The target was eukaryotic prefoldin subunit 4, part of a chaperone that delivers newly made proteins to a chaperonin. The binder was an antibody Fv.

Target sequence: MQNARLLKKEDEVDVDVNWEDQQRINKFGRLNQRVHELEADIGRWQEELDNLEDASTEVLMADDDDALRFQIGEVFVMLPADEVEARIEALQEETEAKVTAAEAEIETLREALAELKVVLYGKFKNSINLEES

Starting design: VH: EVQLVESGAEVKKPGASVKVSCKASGYFLYTIRMTWVRQAPGQGLEWMGWIRQVTGKTNYAQRLQGRVTMTTDTSTSTAYMELRSLRSDDTAVYYCARDKRRNPPIRARYFDPWGQGTLVTVSS VL: DIQMTQSPSSLSASVGDRVTITCRASQSISILLNWYQQKPGKAPKLLISAASNLYSGVPSRFSGSGSGTDFTLTISSLQPDDFATYYCQQVLQKPTTFGQGTKLEIK

This is the structural model for those sequences.
Amino acid sequence: MQNARLLKKEDEVDVDVNWEDQQRINKFGRLNQRVHELEADIGRWQEELDNLEDASTEVLMADDDDALRFQIGEVFVMLPADEVEARIEALQEETEAKVTAAEAEIETLREALAELKVVLYGKFKNSINLEES
Amino acid sequence: EVQLVESGAEVKKPGASVKVSCKASGYFLYTIRMTWVRQAPGQGLEWMGWIRQVTGKTNYAQRLQGRVTMTTDTSTSTAYMELRSLRSDDTAVYYCARDKRRNPPIRARYFDPWGQGTLVTVSS
Amino acid sequence: DIQMTQSPSSLSASVGDRVTITCRASQSISILLNWYQQKPGKAPKLLISAASNLYSGVPSRFSGSGSGTDFTLTISSLQPDDFATYYCQQVLQKPTTFGQGTKLEIK
């Protein structure tokens, strides 16, 4: 009877999780969540940049003399083409800066996650799952 | 320095599917569109579509809508292009390319680098 | 779709010649035009972006000019390494479209 349980002893984690290990596991979770948050932000900002690129194209194709309807949040404003172009450029620069900052933070986070992976997989091998998805 | 390495040449029969891979080295996928372009033998370049790696957002050439699927695997920095219901006129070299914008003030798009190309031959 | 028409379709020239290749858009594309070089069996290589901006690592004998609908690629002094097919690409309107190509052969 008890031999069946002993024969399955290999299924148990044979390395205890100490306080330092738990801190590393918690940190991995925190950093991984932050990466996902930043990726969602980048996705949103990239969609905004795609829309601004389309808007920039529309301005280039418009008559030079026409006032253009430009959307600001929920409001449309009639502006000269050069003013619309300037506003589009400002929004592109602002949004690109946010993406660049988020990419830099993700790079730092991924380096920290890689270091944690080495330590945690080195100790726990197949007893732990550190997927970053 | 970014390099794009594509999967090897393939020979297919009409009606089959092909999936070409494009592995990127030395760059982050988060801000870059991956574009796919094909070139039939002795012909010019035909844009097929692009995918954004992070979001999976795609934009396909209208002629290929319904037959093409582009996907990514961010963990391996690999993009995929699948073309279904192959016909003999799908015989071409299939390229992936990084779809990048210039810095201000002129944000024109351009393709650099390109993968080495994958020859797909569709014959009966 | 914006159609891009290149001329000539092919040409032969000698080393040292000045070569001009043209690209015409079916409607104005401002300066949103690129030039690529493709050698047999190789992927295209970016030469020029935004009509006139020489890409990093491209020899200074290459230059581009034009705006609106008419664009030119010029090789000031043809070298043996310049044997290739050249493509223009408009990047104003989706879908992006390429010219049919100009094959440059060395006499």

The site lay along helices spanning roughly E39 to M61 and E89 to R110, an acidic surface interspersed with nonpolar residues such as I42, L49 and L60. Binder residues carry H: (heavy chain) or L: (light chain), target residues have no prefix, and numbering is sequential along each chain. All structures and outcomes below were predicted by a structural model, and none was verified by experiment.

The first design, H:F28Y, scored level with the starting Fv, which remained the current lead. In CDR-H1, the phenylalanine had rested against E107, whereas the tyrosine only grazed it. The added hydroxyl found no steady partner.

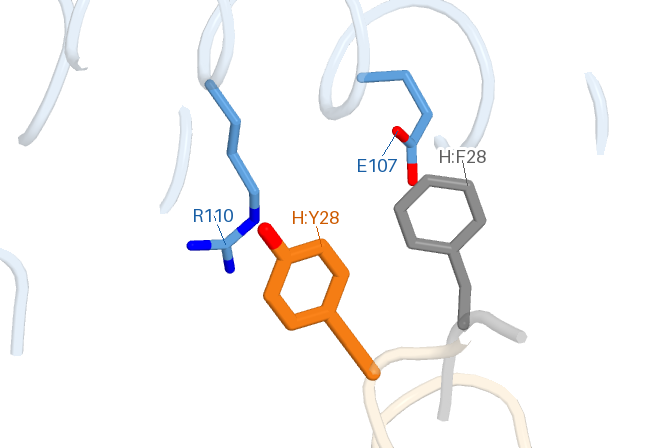
H:F28Y near target E107 and R110, with the old side chain in gray, the new one in orange and target residues in blue. Dashes in these pictures mark polar contacts in a single prediction; a bond that most other predictions lack is treated as absent in the text.

H:A108G made no appreciable difference in silico and was not kept. Neither residue held a steady contact from this CDR-H3 position. The neighboring H:R107 lost its interactions with Q92 and E96 but gained a hydrogen bond to S56, while H:T31 met I42 and H:P104 met E93. These shifts may have offset one another.

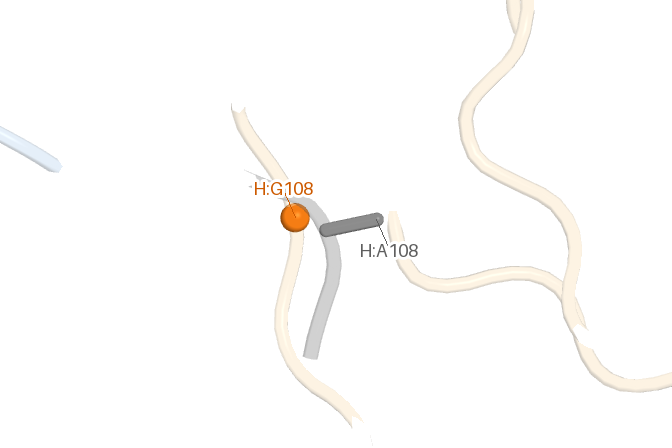
H:A108G, with no target residue close enough to be drawn.

A design combining H:F28L, H:Y30W and L:L92Y scored far below the current lead and could not be placed reliably on the target. H:Y30 had hydrogen-bonded to E39 and R110 while lying against I42 and I106, and L:L92 had nestled among T57, L60 and M61. Larger rings may have fitted these surfaces poorly, but their effects could not be separated from that of shortening H:F28.

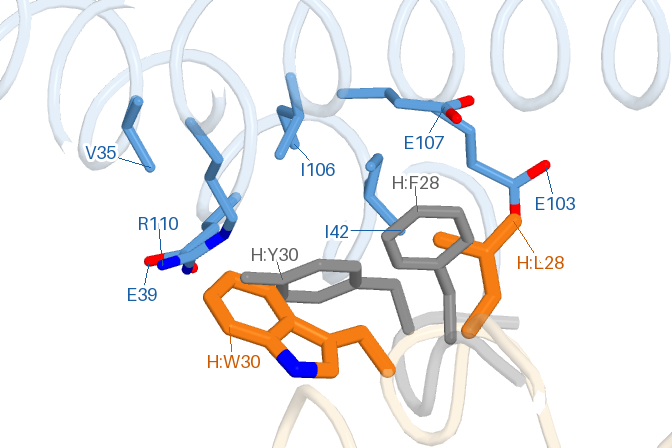
H:Y30W and H:F28L laid onto the earlier design's pose, near target E39, I42, I106, E107 and R110.

Together, H:Y30G, H:T31S and H:R33Y underperformed by a wide margin in silico, leaving the binding mode uncertain. They removed the ring at H:Y30, the methyl group of H:T31, which had contacted V99 and E103, and a positive charge near D50 and E53. Any of these losses could have contributed.

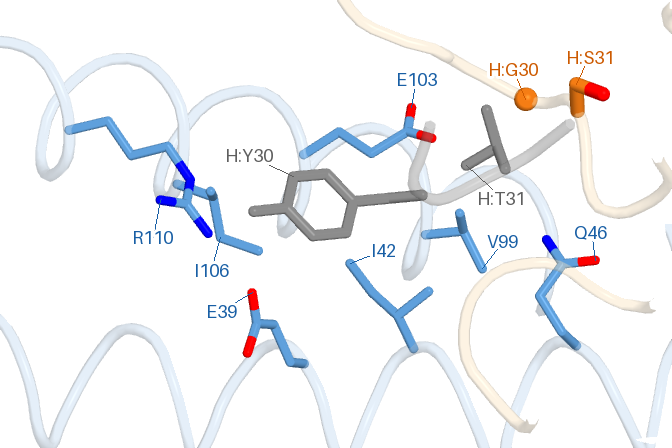
H:Y30G and H:T31S laid onto the earlier design's pose, near target E39, I42, V99, E103 and R110.

H:R109L was expected to hurt severely. The CDR-H3 arginine had formed a salt bridge with E53, and with leucine the model found no dependable placement. A nonpolar side chain was probably a poor partner for this acidic patch.

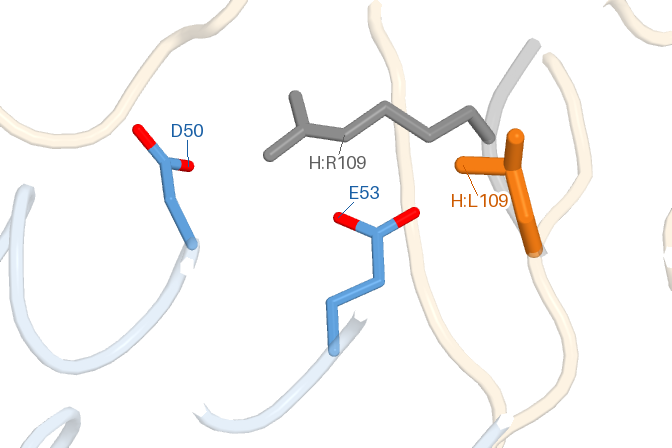
H:R109L beside target D50 and E53.

H:R52Y outperformed the starting Fv in silico and became the current lead. In CDR-H2, the arginine had hydrogen-bonded to Q46 and paired with D50. The tyrosine lay against both and hydrogen-bonded to D50, which gained a salt bridge from H:R33. The ring thus appeared to add packing while another arginine took over the charge pairing. Farther away, H:P104 reached E89 and L:S30 reached L60, although L:L92 lost its contact with L60 and its backbone hydrogen bond to T57.

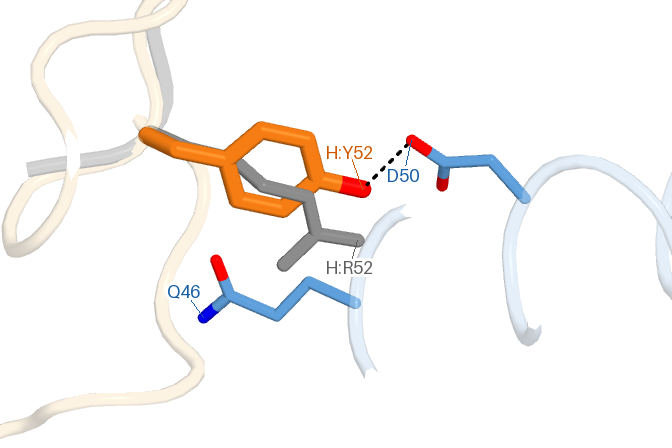
H:R52Y beside target Q46 and D50.

On this background, H:R109K scored far below the current lead. The arginine had by then bridged both D50 and E53, and the lysine design had no well-defined binding mode. Since lysine retained the charge, this result and the leucine result suggested a need for arginine's reach and its broad, hydrogen-bonding guanidinium group.

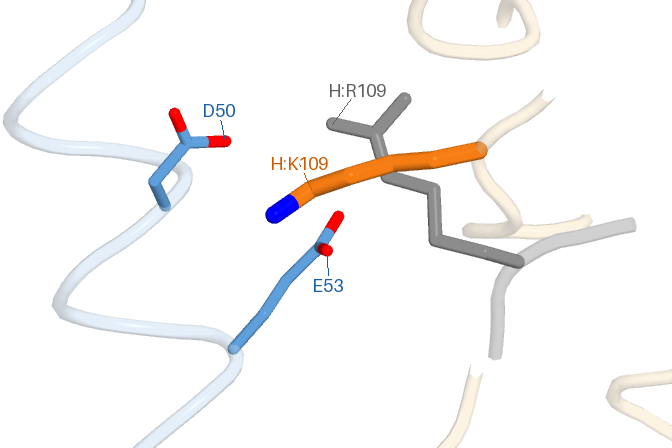
H:R109K beside target D50 and E53.

H:F28Y, now tested alongside H:Y52, underperformed sharply in silico and gave no reliable complex. H:F28 had no steady target contact in the current lead, so the contacts did not explain why a previously neutral change became costly.

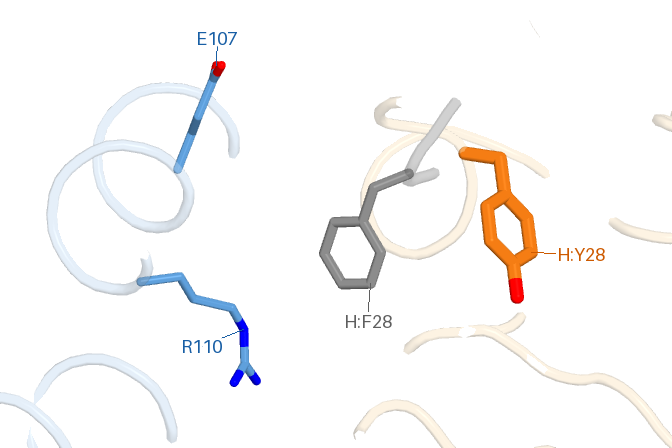
H:F28Y on the H:Y52 background, near target E107 and R110.

With H:F28V, the design scored below the current lead. Neither phenylalanine nor valine engaged the target steadily. An effect on loop shape was possible, but the interface offered no direct explanation.

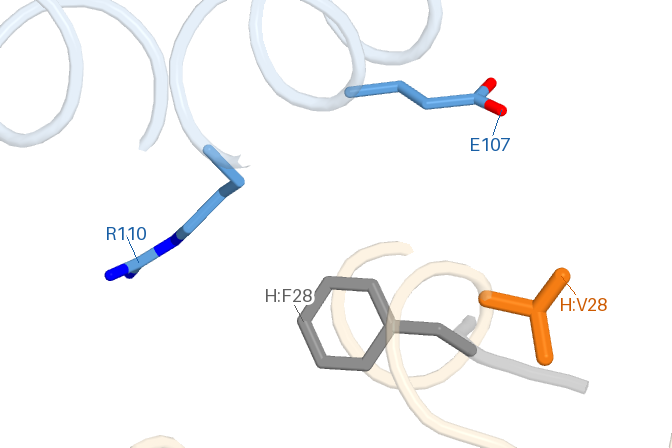
H:F28V near target E107 and R110.

H:V54L was expected to help, and this design became the current lead. The CDR-H2 valine had touched E39, and the longer leucine kept that contact while also reaching I42. Covering this nonpolar side chain probably outweighed the loss of contacts between H:P104 and E89 and between L:L32 and L60.

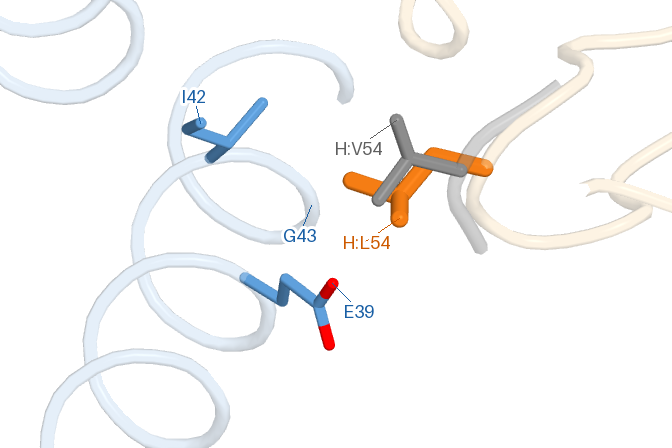
H:V54L beside target E39, I42 and G43.

The combination of H:Y30F, H:Y52V and H:R107N scored far below the current lead, with no trustworthy placement. It removed the H:Y30 hydroxyl that bonded to E39, the H:Y52 side chain that engaged Q46 and D50, and the H:R107 charge that paired with E89 and E96. The design did not reveal which loss mattered most.

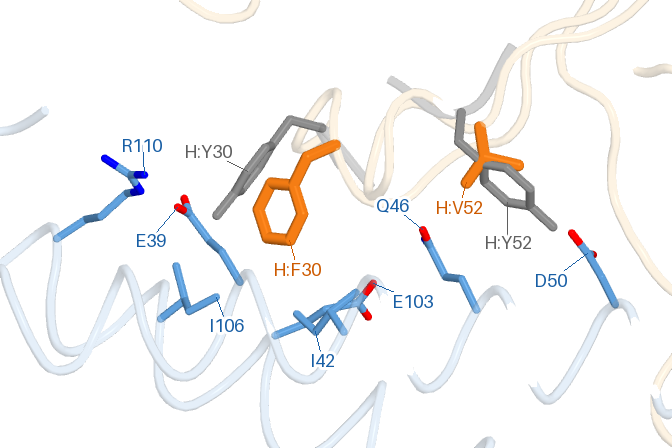
H:Y30F and H:Y52V laid onto the earlier design's pose, near target E39, I42, Q46, D50 and I106.

A design carrying H:L29S, H:P104G and L:L32V outperformed the current lead in silico and replaced it. Before and after, position H:29 had no steady contact, H:104 only skimmed E89, and L:32 only brushed L60. Elsewhere, H:R101 gained a hydrogen bond to the L49 backbone and H:I106 settled against L60, while H:R107 lost its hydrogen bond to Q92. The changes may have let CDR-H3 seat differently, but none could be credited individually.

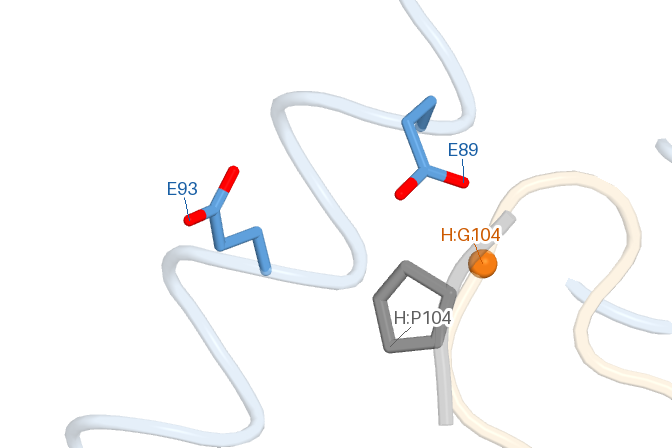
H:P104G near target E89 and E93.

H:T31V was expected to hurt greatly, and its binding mode was unresolved. The CDR-H1 threonine had hydrogen-bonded to E103 and, through a backbone bond, to Q46. Valine is nearly the same size but has a methyl in place of the hydroxyl, so the likely cause was the loss of a hydrogen-bond donor beside E103.

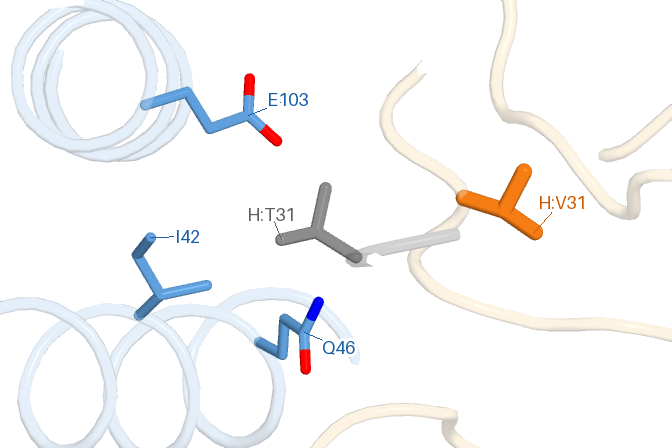
H:T31V laid onto the earlier design's pose, near target I42, Q46 and E103.

L:L92M scored about the same as the current lead and was not adopted. In CDR-L3, methionine preserved leucine's backbone hydrogen bond to T57 and its contacts with T57 and L60. It also reached M61, with no evident benefit.

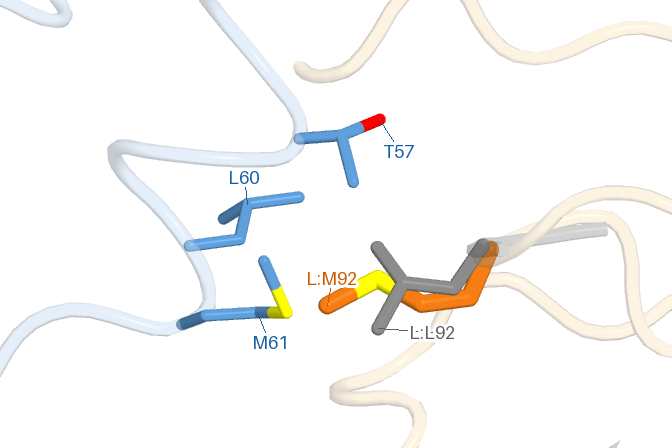
L:L92M beside target T57, L60 and M61.

The best design overall carried H:R52Y, H:V54L, H:L29S, H:P104G and L:L32V. It scored far above the starting Fv, and its interface was predicted with confidence.

Final design: VH: EVQLVESGAEVKKPGASVKVSCKASGYFSYTIRMTWVRQAPGQGLEWMGWIYQLTGKTNYAQRLQGRVTMTTDTSTSTAYMELRSLRSDDTAVYYCARDKRRNGPIRARYFDPWGQGTLVTVSS VL: DIQMTQSPSSLSASVGDRVTITCRASQSISIVLNWYQQKPGKAPKLLISAASNLYSGVPSRFSGSGSGTDFTLTISSLQPDDFATYYCQQVLQKPTTFGQGTKLEIK

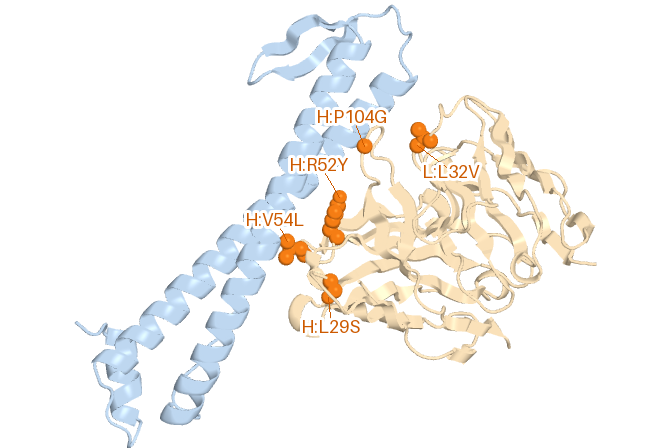
The final complex, with the target in pale blue, the binder in pale orange and side chains that differ from the start as orange spheres.

Overall, the predictions favored arginines facing the target's acidic center. H:R109 and H:R101 paired with D50 and E53, supported by H:R33 at D50, while H:R107 engaged E89 and E96 and L:K94 met D54. Around these charges, the model preferred tyrosine at H:52 against Q46 and D50, leucine at H:54 to reach I42, and threonine at H:31 to bond with E103. The patch around L60 accommodated H:I106 and either leucine or methionine at L:92.

The predictions argued against leucine or even lysine at H:109, valine at H:31, and replacing H:F28, which lay against E103 and A104 in the final design. Every design that altered H:Y30 scored far lower, although always alongside other changes, so keeping that tyrosine beside E39 remained the cautious choice.